Changing a minibinder against Acinetobacter NrdR, mutant by mutant

The target is the transcriptional repressor NrdR from Acinetobacter.

Target sequence: MHCPFCDAADSKVIDSRLAAQGAQIRRRRECIKCGERFTTFESYEVVMPRVIKSNGKNEPFDEHKLRRSLMHALQKRPVTQEQIEETLSNIQQQIRRLGERDVKSSTIGEIAMQLIFELDHVAYVRFASVYHDFQNLDAFRQQIEMMQLRKDSEL

Starting binder: QSLLEMFVERLEEILEEDSPDALKELEKLLAEIEEFGKKYGYSKPVKALIKMVKRFIEYYRKKREQ

Predicted complex (target, then binder):
Amino acid sequence: MHCPFCDAADSKVIDSRLAAQGAQIRRRRECIKCGERFTTFESYEVVMPRVIKSNGKNEPFDEHKLRRSLMHALQKRPVTQEQIEETLSNIQQQIRRLGERDVKSSTIGEIAMQLIFELDHVAYVRFASVYHDFQNLDAFRQQIEMMQLRKDSEL
Amino acid sequence: QSLLEMFVERLEEILEEDSPDALKELEKLLAEIEEFGKKYGYSKPVKALIKMVKRFIEYYRKKREQ
Repeated sequence: MHCPFCDAADSKVIDSRLAAQGAQIRRRRECIKCGERFTTFESYEVVMPRVIKSNGKNEPFDEHKLRRSLMHALQKRPVTQEQIEETLSNIQQQIRRLGERDVKSSTIGEIAMQLIFELDHVAYVRFASVYHDFQNLDAFRQQIEMMQLRKDSEL
Repeated sequence: QSLLEMFVERLEEILEEDSPDALKELEKLLAEIEEFGKKYGYSKPVKALIKMVKRFIEYYRKKREQ
């Protein structure tokens, strides 16, 4: 692991702790050359199933999209970064345990909602509301468009 | 749809306050959503909201038993 400060090849581990229910190792490191301290996280990399969208499209799993949705639901909530990472890891693990090559986006949403419920109840309501709104978003957009067309046709 | 948003906001407020009256407020909210469903129909979002509120009612009932 190269030092992020001086690019030296070597550092020593001064502390190690399991995180995310054993799915990550958090290490505190000290560069042997410049003495600066930094934190690293070790995690496994496995192939996630592909996602089947409601429109039938098949897309790769996007961890960053899931992370952004969770972070949005957790705005101003008293939840630590470690809790967020653990929840994300657990969601991904449960998706993998399905043993499917392709997984419906609705199934991913249900798994996420179950785990977010244990994390923060307000975040669960926010996430579930966005999730259900995804299934009705096109209908909502069409309703807004019809109301705007009525206004435009009042000539 | 705007009434559904008002129900969701009220649910969030109840959960954030976490007052001793949270269970009573959830039961009142459920009754209002059920009345809405009877009057305007049990659409998919209305059913999901009812299920969500019932889950929190059960959570608070179990919490009181401990």

All the structures and binding effects here are computed, and none is measured.

The first mutant is E16D/F56S/Y59T. In the starting binder, Glu16 on helix 1 forms a salt bridge with the target's Arg77. On helix 3, Phe56 lies against the target's Phe117, His121, Tyr124 and Val125, and Tyr59 against His121. With these changes introduced, predicted affinity falls sharply. No reliable pose emerges. Replacing both rings with small polar groups probably removes much hydrophobic surface, though the shorter acid may contribute. The starting design remains the baseline.

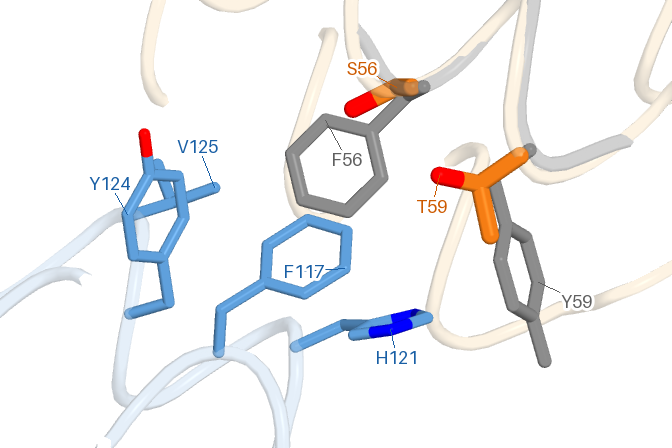
F56S and Y59T near target Phe117, His121, Tyr124 and Val125, with the mutant laid onto the earlier pose, old side chains gray, new ones orange and target residues blue. Only one of the repeated predictions is pictured each time, with dashes for its possible hydrogen bonds; the text goes by what most predictions agree on, which may be fewer bonds.

L3P/E5Q changes two residues early in helix 1, neither in steady contact with the target. For this variant, binding probably improves. The pose shifts, with Pro3 meeting the target's Phe140 and Leu155, and Gln5 its Gln135. Proline is usually tolerated in a helix's first turn, and the new contacts could explain the gain, though neither change is tested alone. This becomes the baseline.

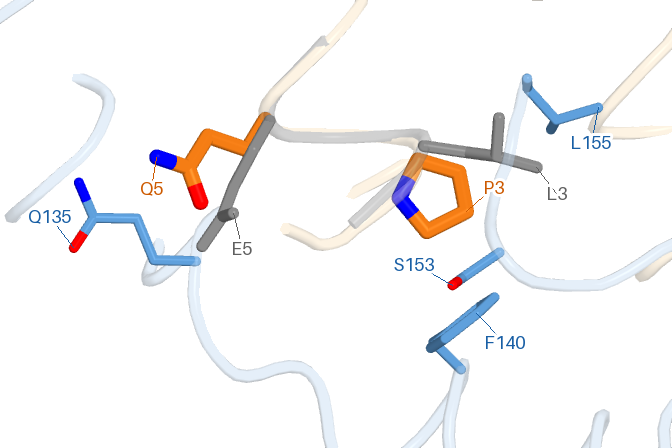
L3P and E5Q with target Gln135, Phe140, Ser153 and Leu155, the old binder laid onto the new pose.

In E16D/A48G/F56T, the changes fall on the Arg77 partner Glu16, on Ala48, which touches the target's His132 and Phe134, and on Phe56, which spans Phe117, His121, Tyr124 and Val125. With them in place, the binder is predicted to underperform the baseline badly. Asp16 keeps the salt bridge, but Gly48 has no steady contact, Thr56 reaches only Phe117, and the binder's Arg55 loses its hydrogen bond to target Tyr124. Lost packing seems the likely cause, and glycine may also loosen helix 3.

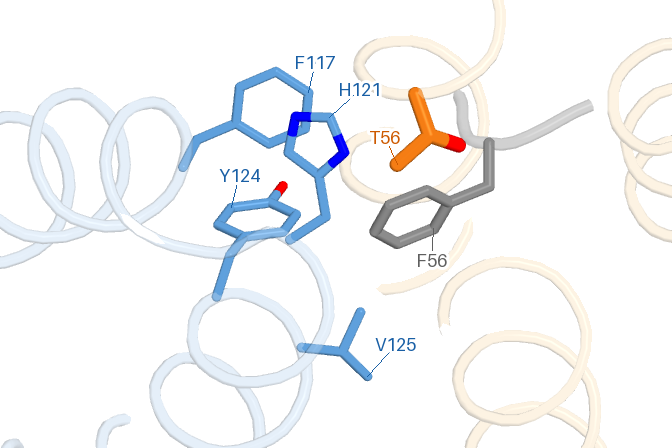
F56T with target Phe117, His121, Tyr124 and Val125.

Next comes Q1E/Q5E/F36L. The binder's Gln1 has no steady partner, Gln5 touches the target's Gln135, and Phe36 on helix 2 rests on its Phe140. According to the prediction, this variant binds worse than the baseline. Both glutamates graze the target's Arg141 without forming salt bridges, and Leu36 stays on Phe140. Losing the Gln135 contact may matter, but the effects can't be separated.

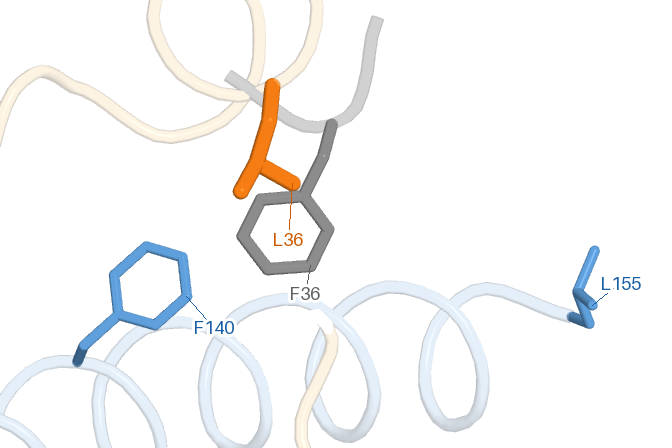
F36L with target Phe140 and Leu155.

V8A trims a helix 1 side chain that sits against the target's Phe134. Here's what it does in the model: it raises affinity greatly. Ala8 still touches Phe134, and the binder's Ser2 picks up target Gln135, although Arg55 loses its hydrogen bond to Tyr124. My inference is that the smaller residue lets helix 1 settle closer to the target's loop. Alanine also suits a helix better than valine does. This is the new baseline.

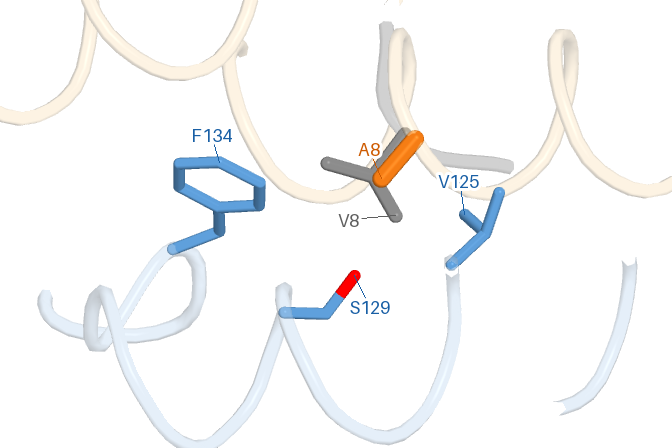
V8A with target Val125, Ser129 and Phe134.

K39A/Y59W replaces Lys39, which only brushes the target's Met147, and Tyr59, which leans on its His121. With these changes introduced, predicted affinity holds about steady. Ala39 and Trp59 have the same contacts as their predecessors, so the larger ring apparently finds nothing more to cover. Neither change is kept.

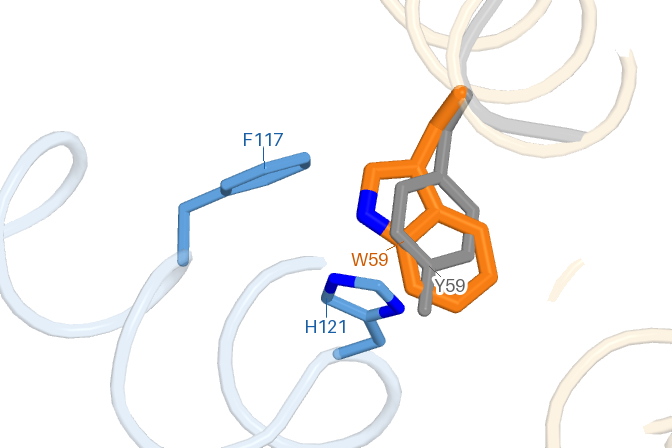
Y59W with target Phe117 and His121.

In L15V/E17A/R55L, Leu15 starts out against the target's His121, Glu17 has no steady contact, and Arg55 lies on Phe117. For this variant, binding probably improves. Val15 touches both His121 and Val122, the binder's Glu16 also reaches Val122, and Leu55 covers Phe117 and Tyr124, while Ala17 stays off the interface. A compact residue at 15 and a nonpolar one beside the target's rings plausibly fit better, though the credit can't be divided. All three changes join the baseline.

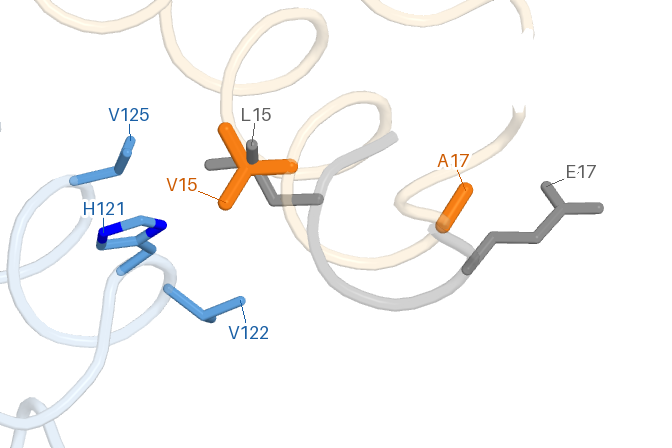
L15V and E17A with target His121, Val122 and Val125.

K39H changes the helix 2 lysine that grazes the target's Met147. With it in place, the binder is expected to roughly match the baseline. His39 is just as peripheral as lysine or alanine, suggesting that this position contributes little. The baseline keeps Lys39.

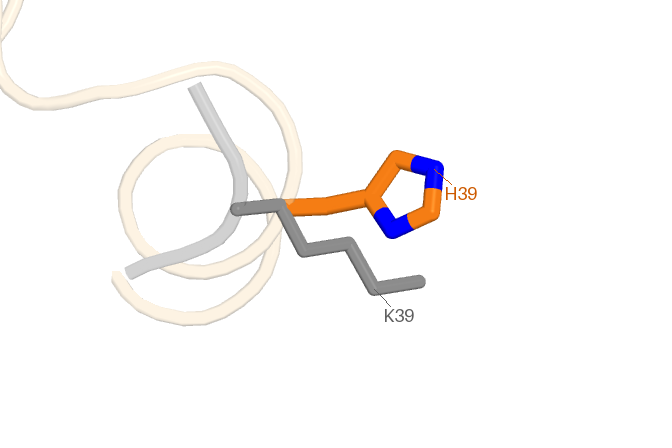
K39H, with no target residue close enough to be drawn.

For E12W/F56M, the outgoing Glu12 lies along the target's Val122, Val125 and Arg126, forming a salt bridge with that arginine, and Phe56 covers Phe117, His121, Tyr124 and Val125. According to the prediction, this variant binds far worse than the baseline. Trp12 keeps the valines but loses Arg126, Met56 loses Tyr124 and Val125, and the bridge from the binder's Glu16 to Arg77 disappears. Flexible methionine may be a poor substitute for a flat ring, and tryptophan may displace helix 1.

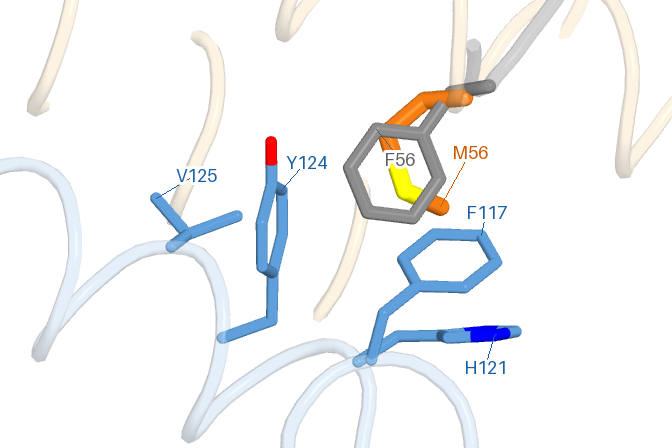
F56M with target Phe117, His121, Tyr124 and Val125.

Q5V/F56I puts branched hydrophobic residues in place of Gln5, which touches the target's Gln135, and Phe56, on its patch from Phe117 to Val125. Here's what the pair does in the model: it lowers affinity. Val5 touches Gln135 and Phe134, but Ile56 reaches only Tyr124. The binder's Glu12 also comes off Val125, and its Tyr40 off Ile144. Hydrophobicity alone seems insufficient at 56, although that position is never changed by itself.

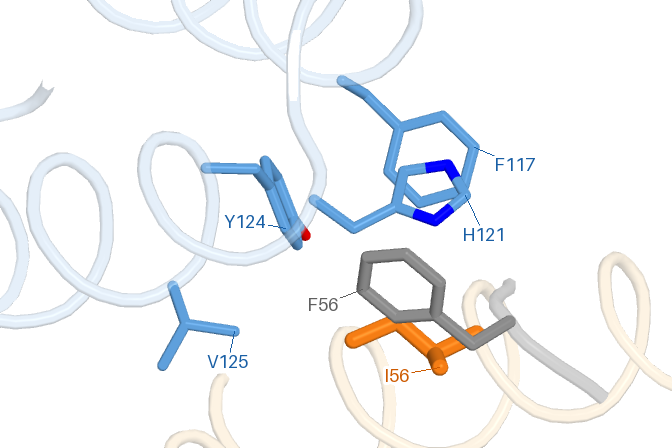
F56I with target Phe117, His121, Tyr124 and Val125.

Q5W/A48Q enlarges Gln5, next to the target's Gln135, and Ala48, next to its His132. With these changes introduced, predicted affinity falls. Trp5 and Gln48 keep those same partners, so the contacts don't explain the drop. Crowding at either site is a possibility.

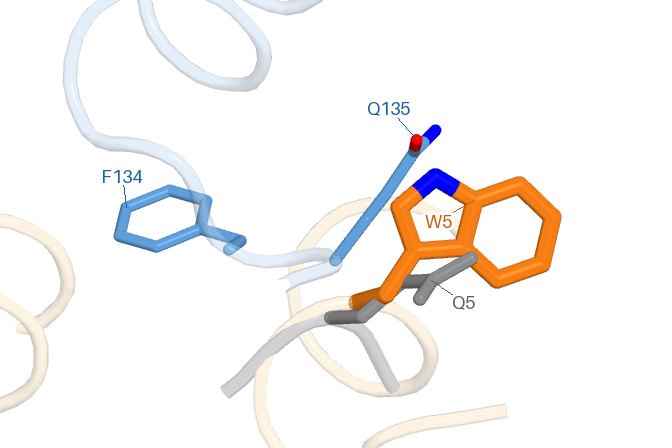
Q5W with target Phe134 and Gln135.

E12S shortens the glutamate that lies over the target's Val122 and Val125 and pairs with Arg126. For this variant, binding probably persists about unchanged. Ser12 touches only Val125, while the binder's Gln5 gains Phe134. The salt bridge looks dispensable, perhaps because water competes well for exposed charges. That suggests the E12W/F56M drop owes more to tryptophan's bulk or the loss of Phe56. Glu12 stays in the baseline.

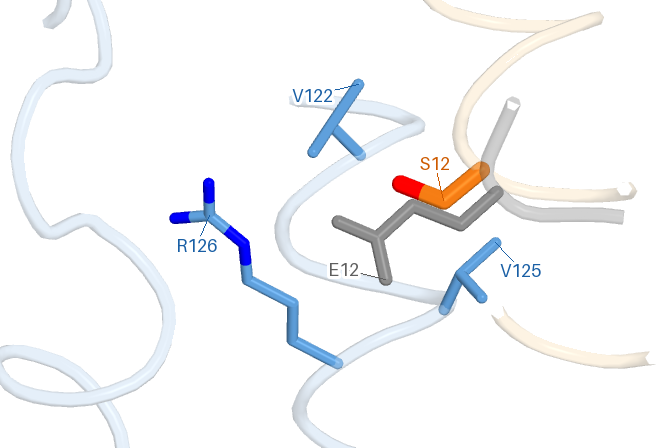
E12S with target Val122, Val125 and Arg126.

L11F swaps in a ring for the helix 1 leucine resting on the target's Val125. With it in place, the binder is predicted to underperform the baseline by a wide margin. Phe11 still touches Val125, but the binder's Met52 no longer does, and Ser2 loses a hydrogen bond to the backbone of target Phe134. Although Ala48 gains contact with Phe134, the ring seems too large, disturbing packing on both helices 1 and 3.

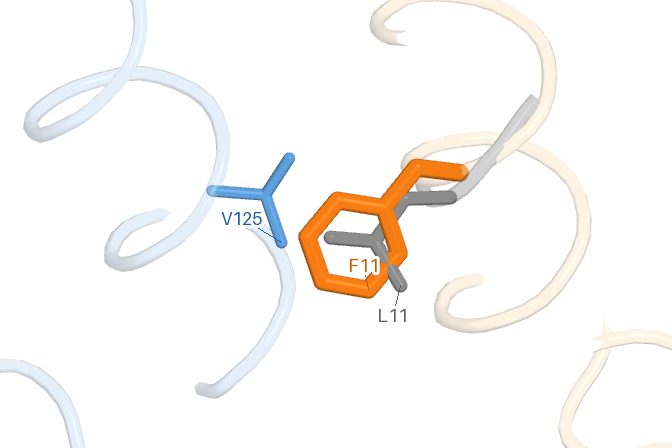
L11F with target Val125.

Q1L changes the binder's first residue, which has no steady target contact. According to the prediction, this variant binds much like the baseline. Leu1 finds no lasting partner either, as you might expect at a loose chain end, and it isn't carried forward.

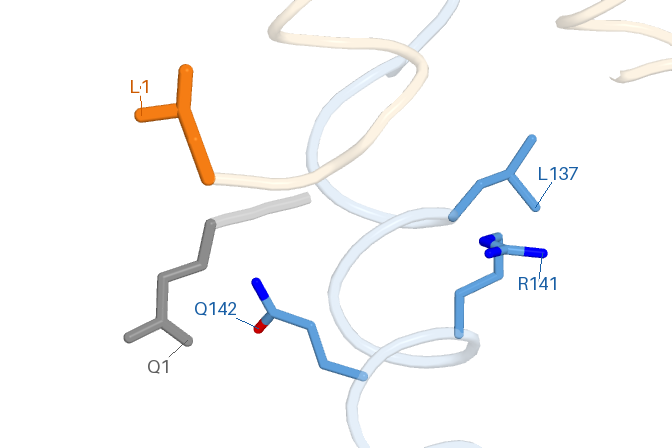
Q1L with target Leu137, Arg141 and Gln142.

Q1I/V15W combines a change at that free end with one at Val15, which sits against the target's His121 and Val122. Here's what the pair does in the model: it lowers affinity sharply. The complex has no dependable pose. Since the similar Q1L is neutral, the likelier cause is tryptophan overfilling a space that accommodates valine or leucine.

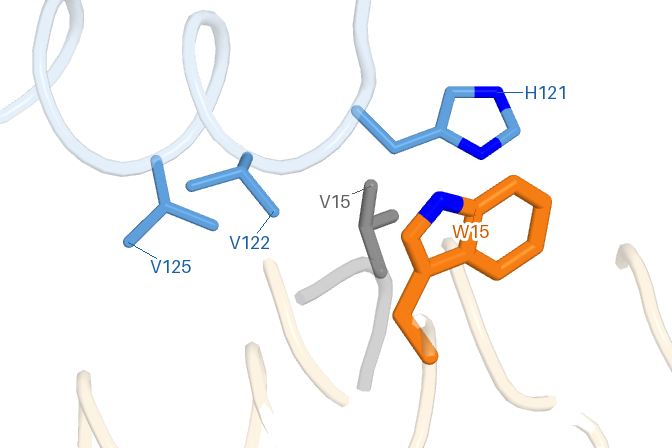
V15W with target His121, Val122 and Val125.

L4N/F36I replaces Leu4, on the target's Phe134, and Phe36, on its Phe140. With these changes introduced, predicted affinity stays about level. Asn4 still meets Phe134, while Ile36 has no steady target contact. The binder's Gln5 and Ala48 both gain Phe134, which may compensate. The ring at 36 appears nonessential, and the baseline is unchanged.

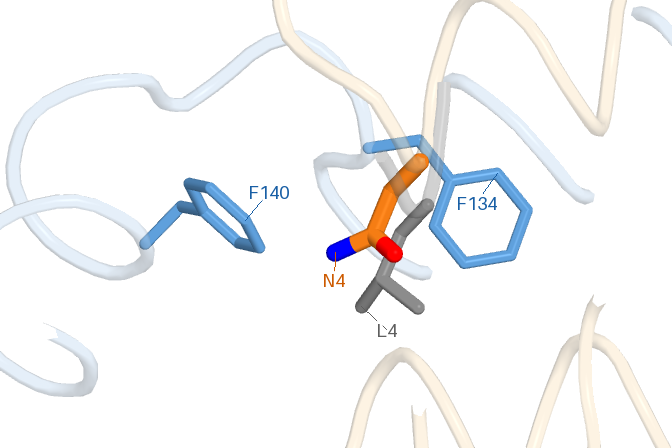
L4N with target Phe134 and Phe140.

The best design overall is therefore L3P/E5Q/V8A/L15V/E17A/R55L. It has a confidently modelled interface and is predicted to bind far better than the starting binder.

Final binder: QSPLQMFAERLEEIVEADSPDALKELEKLLAEIEEFGKKYGYSKPVKALIKMVKLFIEYYRKKREQ

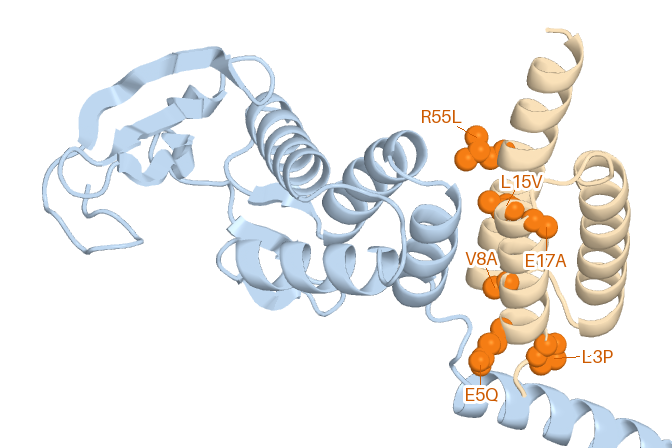
The whole final complex, with the target pale blue, the binder pale orange and side chains that differ from the start as orange spheres.

The predictions favor close, largely nonpolar packing on the target's helical surface from Phe117 to Ala128. Binder position 56 appears to need phenylalanine, since every mutant replacing it scores a predicted loss, though always alongside other changes. Leu55 and Met52 flank it, and Tyr59 or tryptophan can lie against His121. On helix 1, the favored residues are leucine at 11, against Val125, and compact valine at 15, against His121 and Val122. Avoid large aromatics at both.

The target's Phe134 is the other center, surrounded by the binder's Leu4, Ala8, Pro45, Leu49 and Met52, with Ser2 hydrogen bonding to its backbone. Alanine at 8 is the best-supported improvement. On less direct evidence, the predictions also favor Pro3 by the target's Phe140, Gln5 by Gln135 and Ala48 by His132. Glu16 pairs with Arg77, but its value is never isolated. Binder positions 1 and 39 look permissive, and the salt bridge to Arg126 appears optional, so side-chain size and fit deserve attention before extra charge pairs.